How does an antibody grip a site made mostly of loops, where aromatic rings sit beside charges of both signs? The beta subunit of a bacterial C-deglycosylation enzyme poses this problem: a binder must cover nonpolar surface while offering partners to the polar groups it takes away from water.

Target sequence: MFDNYVFSENSCKNVLNKDGKIDGFQMKTLITYYRGVPVSMVHDVRVEVDGVEVPRESIKFSPNGEDYFTLDEMETVTTYRWEYGEEATVFVEREGGLSKGEHDVKLTTVLRVAYIPVPFEGTRTRKVVIE

Starting antibody Fv: VH: QVQLQQSGPRLVRPSQTLSLTCAISGDSISGRYSLWSWIRQSPSRGLEWLGRTAVYFGGENDYAVSVKSRITVNPDTSRNQFTLQLNSVTPEDTALYYCAREDMYEYAIIFDYWGQGTLVTVSS VL: QSALTQPASVSGSPGQSITISCTGTSSDVGKHNRATWYQQHPDKAPKVLLYYVSKRASGVSSRFSGSKSGNTASLTISGLQAEDQADYHCSSRTSDGLDVFGGGTKLTVL

Predicted structure:
Amino acid sequence: MFDNYVFSENSCKNVLNKDGKIDGFQMKTLITYYRGVPVSMVHDVRVEVDGVEVPRESIKFSPNGEDYFTLDEMETVTTYRWEYGEEATVFVEREGGLSKGEHDVKLTTVLRVAYIPVPFEGTRTRKVVIE
Amino acid sequence: QVQLQQSGPRLVRPSQTLSLTCAISGDSISGRYSLWSWIRQSPSRGLEWLGRTAVYFGGENDYAVSVKSRITVNPDTSRNQFTLQLNSVTPEDTALYYCAREDMYEYAIIFDYWGQGTLVTVSS
Amino acid sequence: QSALTQPASVSGSPGQSITISCTGTSSDVGKHNRATWYQQHPDKAPKVLLYYVSKRASGVSSRFSGSKSGNTASLTISGLQAEDQADYHCSSRTSDGLDVFGGGTKLTVL
């Protein structure tokens, strides 16, 4: 199913900063469109952990794993593209990341493509085990 | 049983418009994640993708650079069909024309159903 | 003038292995999982063999395998059979969403 590509299998993990401390967690996503789009067409990204939505301000999106944007910044990002078939990274800032054990993590992405009045929304929940 | 049935003239004179129709049965032109294309084949150029309409996704059609100035692909959702219009044809447009479906459920680039083909000759 | 480059013809004897190449660019074949192969017998529409570079379509024999290095995808047919005599086409999709085909390769089984 196309929704299986919204949240890449086995992609959710805690992230270490330069000091070796966990400062958040990340997951990977594939575009739900038949071609690449500028980052400015990614209208929204939402993440829920165990039924609780993370703060919007804690989410960063990277189309290439190197350049990260807040959701507010993305509206004006026309020079970076999310390419078809290439994984983007969704990073959630959270001191300590996800706790040890099992979590239900739900990722939702919303594309608003030019000249199309209805946004394309994809959503997927996965069980994530943190060691 | 998805079937694509092509119709249209087989002989077109230079400078005229080539028009073909692809009628869809066993599926909907607005079907989820479906893309609908025209592809032609000639001995000198092999398979050549011409363009697509993506009713489910909306937005603008996509056309190959080589024909972009002359091509239109039009969906007709009420008749469950789509058409190719290629303007100002020359003998170099002589080819076997196919319509084809692409289904993105597999997140793959696959033309999985093809029409029967229409050999169009452009000659005076 | 095909967007992707294939040899015009390849031949082999029954039981042998052959490989057909398909060379594109970093914006199509060179991108992740953007190579598809079709088999076409005379007077028939193309039929998908491989997609995602190496994944076989349903019902396709394991004698057909695919790989990619850089901007070149390869189709390998092992244990050639007379029925493998056909035209073989590669395709890809550019970053702009345009589909492109190779010029086709005529395989002769002698």

All structures and outcomes here come from computational prediction, and real binding may differ. Binder residues are marked VH or VL, and unmarked residues belong to the target. Numbering runs sequentially along each chain, not by an antibody scheme. Each candidate is built on and compared with the template, the best design so far.

What does VH Y56W do in CDR-H2?

Result: Predicted affinity holds about level, so the swap is dropped. The larger tryptophan rests against target Phe120, which the tyrosine only grazes, but the added contact brings no evident benefit.

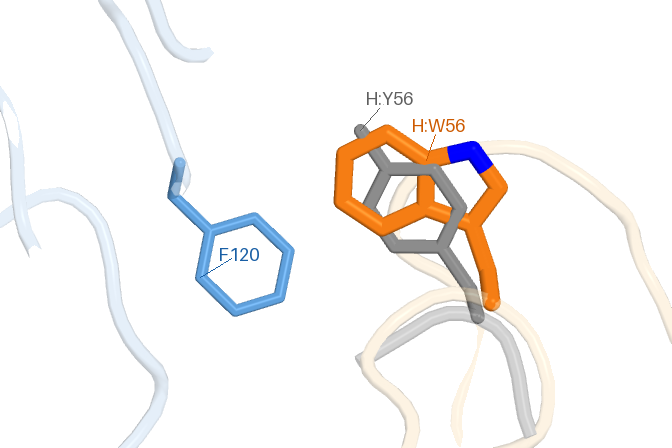
VH Y56W beside target Phe120, with the old side chain gray, the new one orange and the target blue. Throughout, dashed lines are the polar contacts of just the one model drawn; the text goes by what most predictions agree on, which may be fewer bonds.

How does the combination VH G59S + VH Y107V + VL G97D fare?

Result: Computed binding goes up sharply, and this candidate becomes the template. Both glycines hardly reach the target. VH Ser59 now lies against Tyr34 and hydrogen-bonds to it, while VL Asp97 forms a salt bridge with Arg35 and a hydrogen bond to the Gly36 backbone, despite the like charge of nearby Glu83. VH Val107 keeps only Leu30 from the tyrosine's broad footprint. The new polar pairs plausibly help, though this candidate alone cannot separate the swaps.

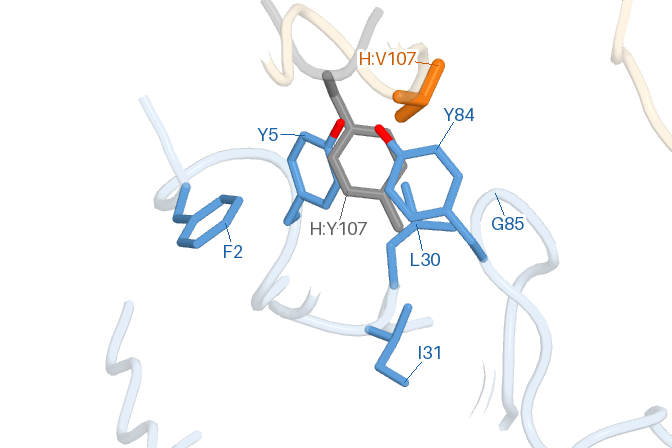
VH Y107V among target Phe2, Tyr5, Leu30, Ile31, Tyr84 and Gly85.

What happens when VH V107Y puts the tyrosine back?

Result: Predicted affinity is essentially unchanged, and valine stays. The ring recovers Phe2, Tyr5, Ile31, Tyr84 and Gly85, but VH Met104, VH Ala108 and VH Ile109 lose their contacts with Tyr84. The trade appears even, suggesting that the previous gain comes from VH Ser59, VL Asp97 or both.

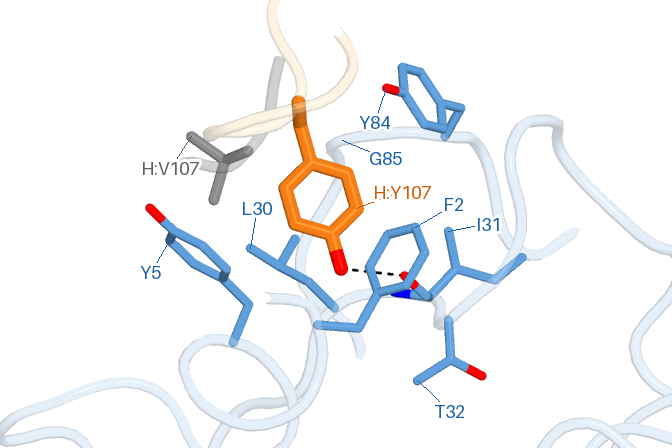
VH V107Y with target residues including Phe2, Tyr5, Leu30 and Tyr84.

How does CDR-H3 respond to VH E106P?

Result: Computed binding goes down, and the template stands. Glutamate only brushes target Tyr5, and proline only brushes Tyr5 and Tyr84. Nearby contacts rearrange, with VH Met104 leaving Tyr84, so the cost may lie in proline's restriction of the loop backbone.

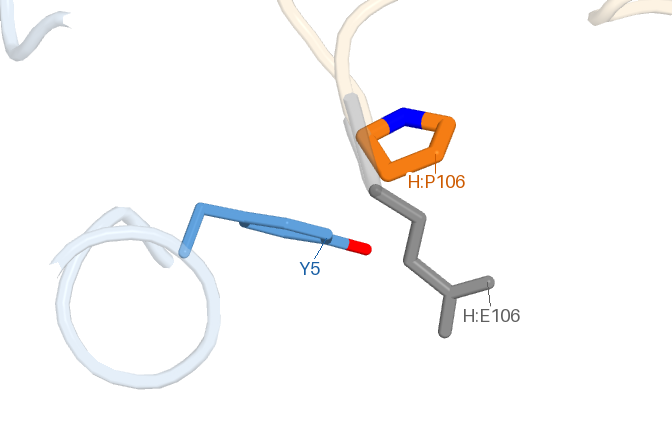
VH E106P next to target Tyr5.

What follows from exchanging a hydroxyl for an amide with VH S59N?

Result: Predicted affinity falls, so serine remains. Asparagine still touches target Tyr34, but its hydrogen bond goes to Tyr33 instead, and two CDR-H3 contacts with Tyr84 disappear. The shorter serine seems better placed to bond with Tyr34.

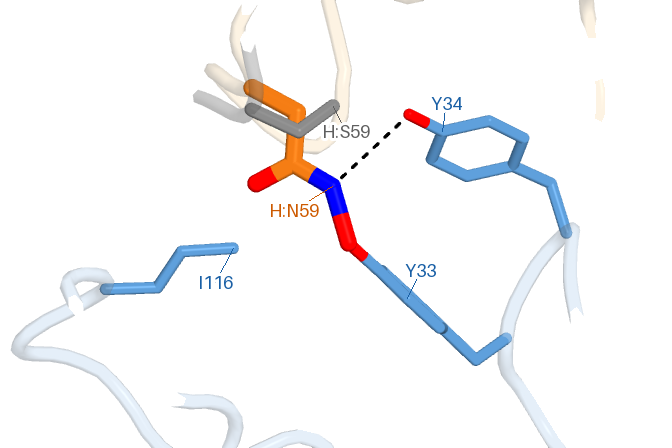
VH S59N near target Tyr33, Tyr34 and Ile116.

What is the effect of VH M104Y + VH A108E + VL D96A?

Result: Computed binding goes down steeply, and the candidate is set aside. In the template, VH Met104 contacts Phe2, Tyr5, Tyr33, Tyr34 and Tyr84, while VH Ala108 and VL Asp96 make backbone hydrogen bonds to Tyr84 and Arg35, respectively. The altered antibody cannot be placed reliably, so its contacts are unknown. Crowding among the rings is possible, but no single swap can be blamed.

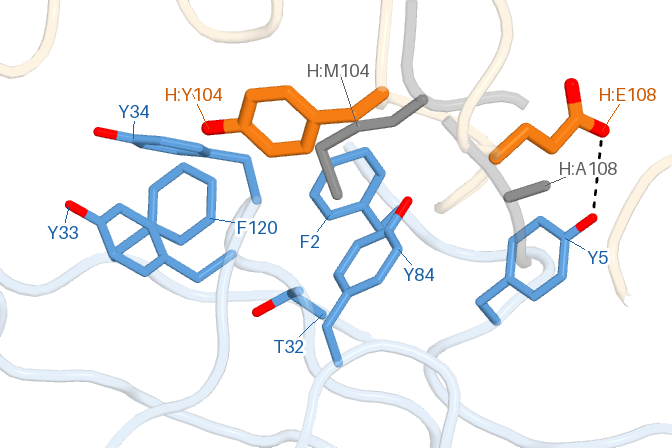
VH M104Y + VH A108E with target residues including Phe2, Tyr5, Tyr34 and Tyr84.

Does VL K31Y, in CDR-L1, make a difference?

Result: Predicted affinity rises, and the swap joins the template. Lysine, although opposite in charge, scarcely meets target Glu83 and Glu86. Tyrosine both leans on Glu83 and hydrogen-bonds to it, which apparently outweighs several hydrogen bonds lost elsewhere.

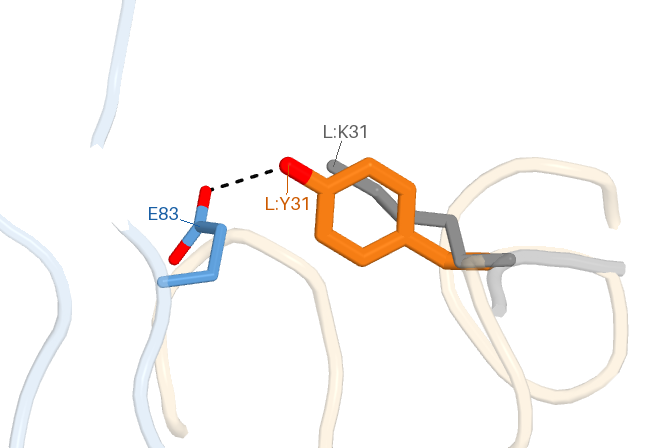
VL K31Y at target Glu83, with the old binder laid onto the new pose.

What does VH E106P do on this updated template?

Result: Again computed binding goes down, and glutamate is kept. It has no stable target contact here, while proline skims Tyr5 and its neighbours actually gain contacts. These changes do not explain the loss, though proline's rigidity or missing backbone NH might.

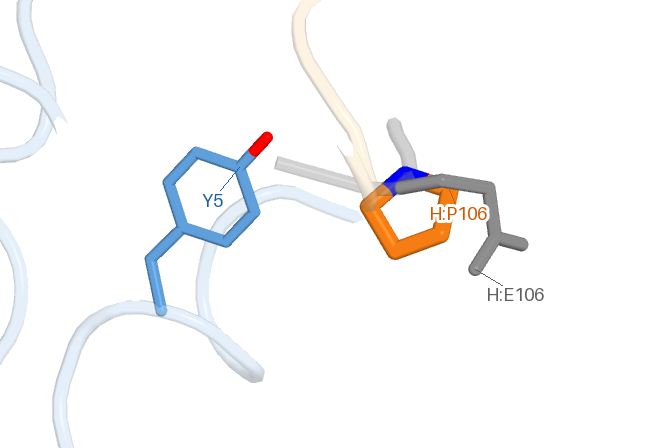
VH E106P alongside target Tyr5.

How does a shorter, branched side chain perform in VH M104V?

Result: Predicted affinity falls, leaving methionine in place. Valine retains Phe2 and the backbone hydrogen bond to Tyr5 but no longer packs against Tyr34 or Tyr84. New backbone hydrogen bonds, including one to Tyr84, do not make up for it. Methionine's flexible length probably lets it span the target's rings.

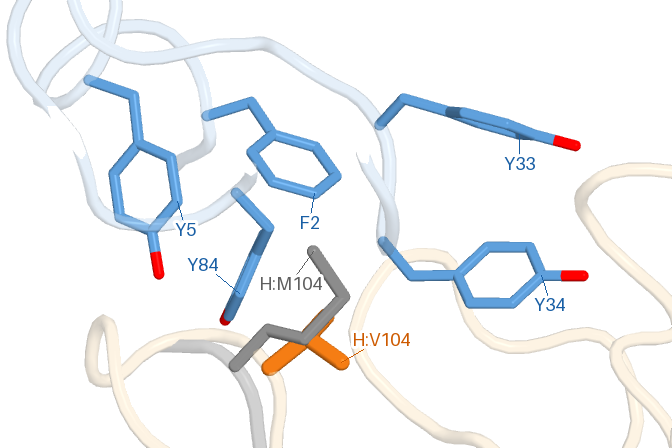
VH M104V amid target Phe2, Tyr5, Tyr33, Tyr34 and Tyr84.

What comes of VH F57L in CDR-H2?

Result: A large fall in predicted affinity rules out this swap. Phenylalanine touches target Phe2, Tyr33, Tyr34 and Phe120, whereas leucine holds only Tyr34. The antibody shifts, and VH Ala54 and VH Ser59 stop packing against Tyr34. The flat ring may seat the whole loop.

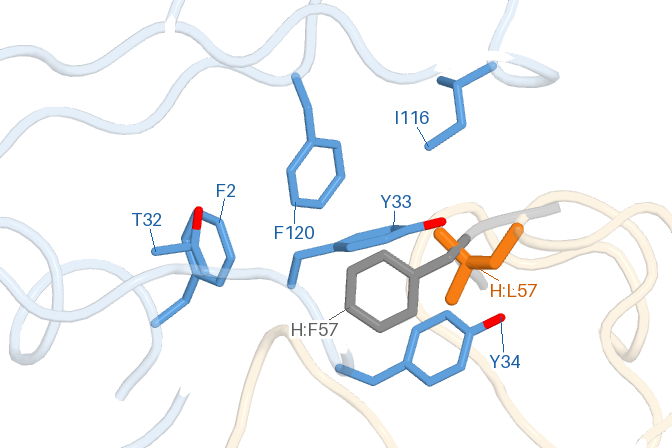
VH F57L with target residues including Phe2, Tyr33, Tyr34 and Phe120.

What if VH S59R brings a positive charge to the same loop?

Result: Computed binding goes down, and the template keeps serine. Arginine gives up the hydrogen bond and packing with target Tyr34 and lies against Arg35, where the like charges probably repel. As with asparagine, a lost bond to Tyr34 accompanies the decline.

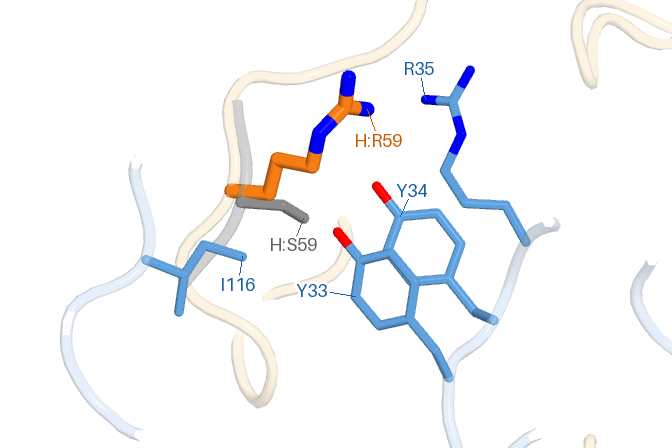
VH S59R near target Tyr33, Tyr34, Arg35 and Ile116.

Where does VH R32K + VH L35H + VH I109P lead?

Result: Predicted affinity falls far, and none of the swaps is retained. The original residues rest on target Met1, Tyr34 and Tyr84, respectively, but the candidate has no trustworthy bound arrangement to compare. Lost nonpolar packing or a distorted CDR-H3 could contribute, and the individual effects remain unresolved.

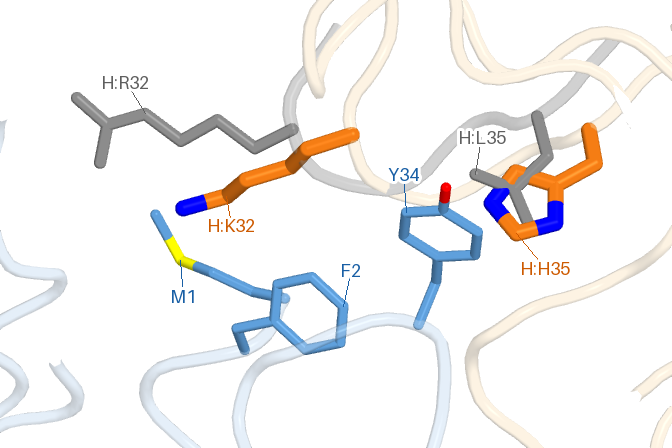
VH R32K + VH L35H beside target Met1, Phe2 and Tyr34.

How does isoleucine compare with phenylalanine in VH F57I?

Result: Computed binding goes down by a wide margin, so phenylalanine stays. Isoleucine reaches target Tyr34, Ile116 and Phe120 but misses Phe2 and Tyr33. The antibody moves, and VH Ser59 loses its hold on Tyr34. Taken with leucine, this suggests that hydrophobicity cannot replace the ring's size and shape.

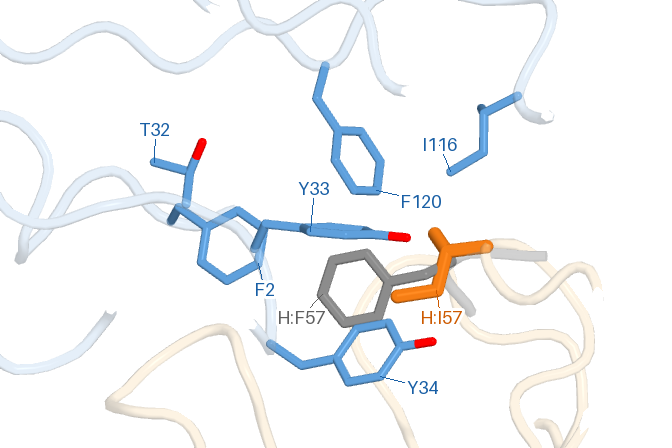
VH F57I with target residues including Phe2, Tyr33, Tyr34, Ile116 and Phe120.

What does VH D103Y change in CDR-H3?

Result: Predicted affinity rises, making this candidate the template. Neither side chain contacts the target consistently, so any benefit is presumably indirect, perhaps through loop shape. VH Glu106 gains a backbone hydrogen bond to Tyr5, VH Ile109 reaches Tyr34 and VL Tyr52 hydrogen-bonds to Glu86, while VH Val107 leaves Tyr5 and Leu30.

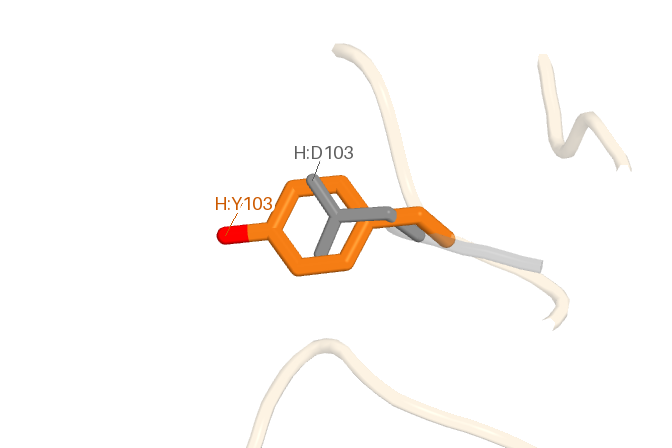
VH D103Y, with no target residue close enough to be drawn.

The best design overall carries VH G59S + VH D103Y + VH Y107V + VL K31Y + VL G97D. Its predicted affinity is far above that of the start, and its interface is modelled with confidence.

Final sequence: VH: QVQLQQSGPRLVRPSQTLSLTCAISGDSISGRYSLWSWIRQSPSRGLEWLGRTAVYFGSENDYAVSVKSRITVNPDTSRNQFTLQLNSVTPEDTALYYCAREYMYEVAIIFDYWGQGTLVTVSS VL: QSALTQPASVSGSPGQSITISCTGTSSDVGYHNRATWYQQHPDKAPKVLLYYVSKRASGVSSRFSGSKSGNTASLTISGLQAEDQADYHCSSRTSDDLDVFGGGTKLTVL

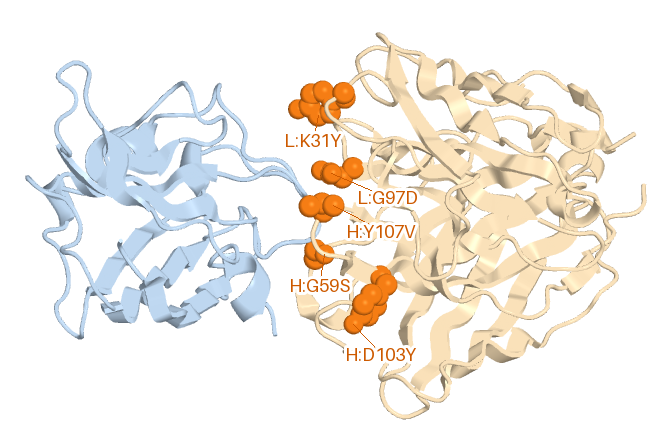
The whole final complex, with the target pale blue, the binder pale orange and side chains that differ from the start as orange spheres.

Against this target, the predictions favor a binder that surrounds Tyr34 and covers the neighbouring rings. That calls for an aromatic side chain like VH Phe57 against Tyr33, Tyr34 and Phe120, a small hydrogen-bonding one like VH Ser59, and a long, flexible nonpolar one like VH Met104 spanning Tyr34 and Tyr84. VH Leu35 and VH Ile109 add nonpolar packing, though neither is tested alone. Tyrosine is preferred to aspartate at VH 103 even without direct contact.

Among the charged residues, the favored design meets Arg35 with the acidic VH Asp62 and VL Asp97, and Glu83 with VL Arg34 and the hydrogen-bonding ring of VL Tyr31. Extra bulk at VH 56 or VH 107 offers no clear computed gain. The predictions argue against branched aliphatic residues at VH 57, asparagine or arginine at VH 59, valine at VH 104 and proline at VH 106.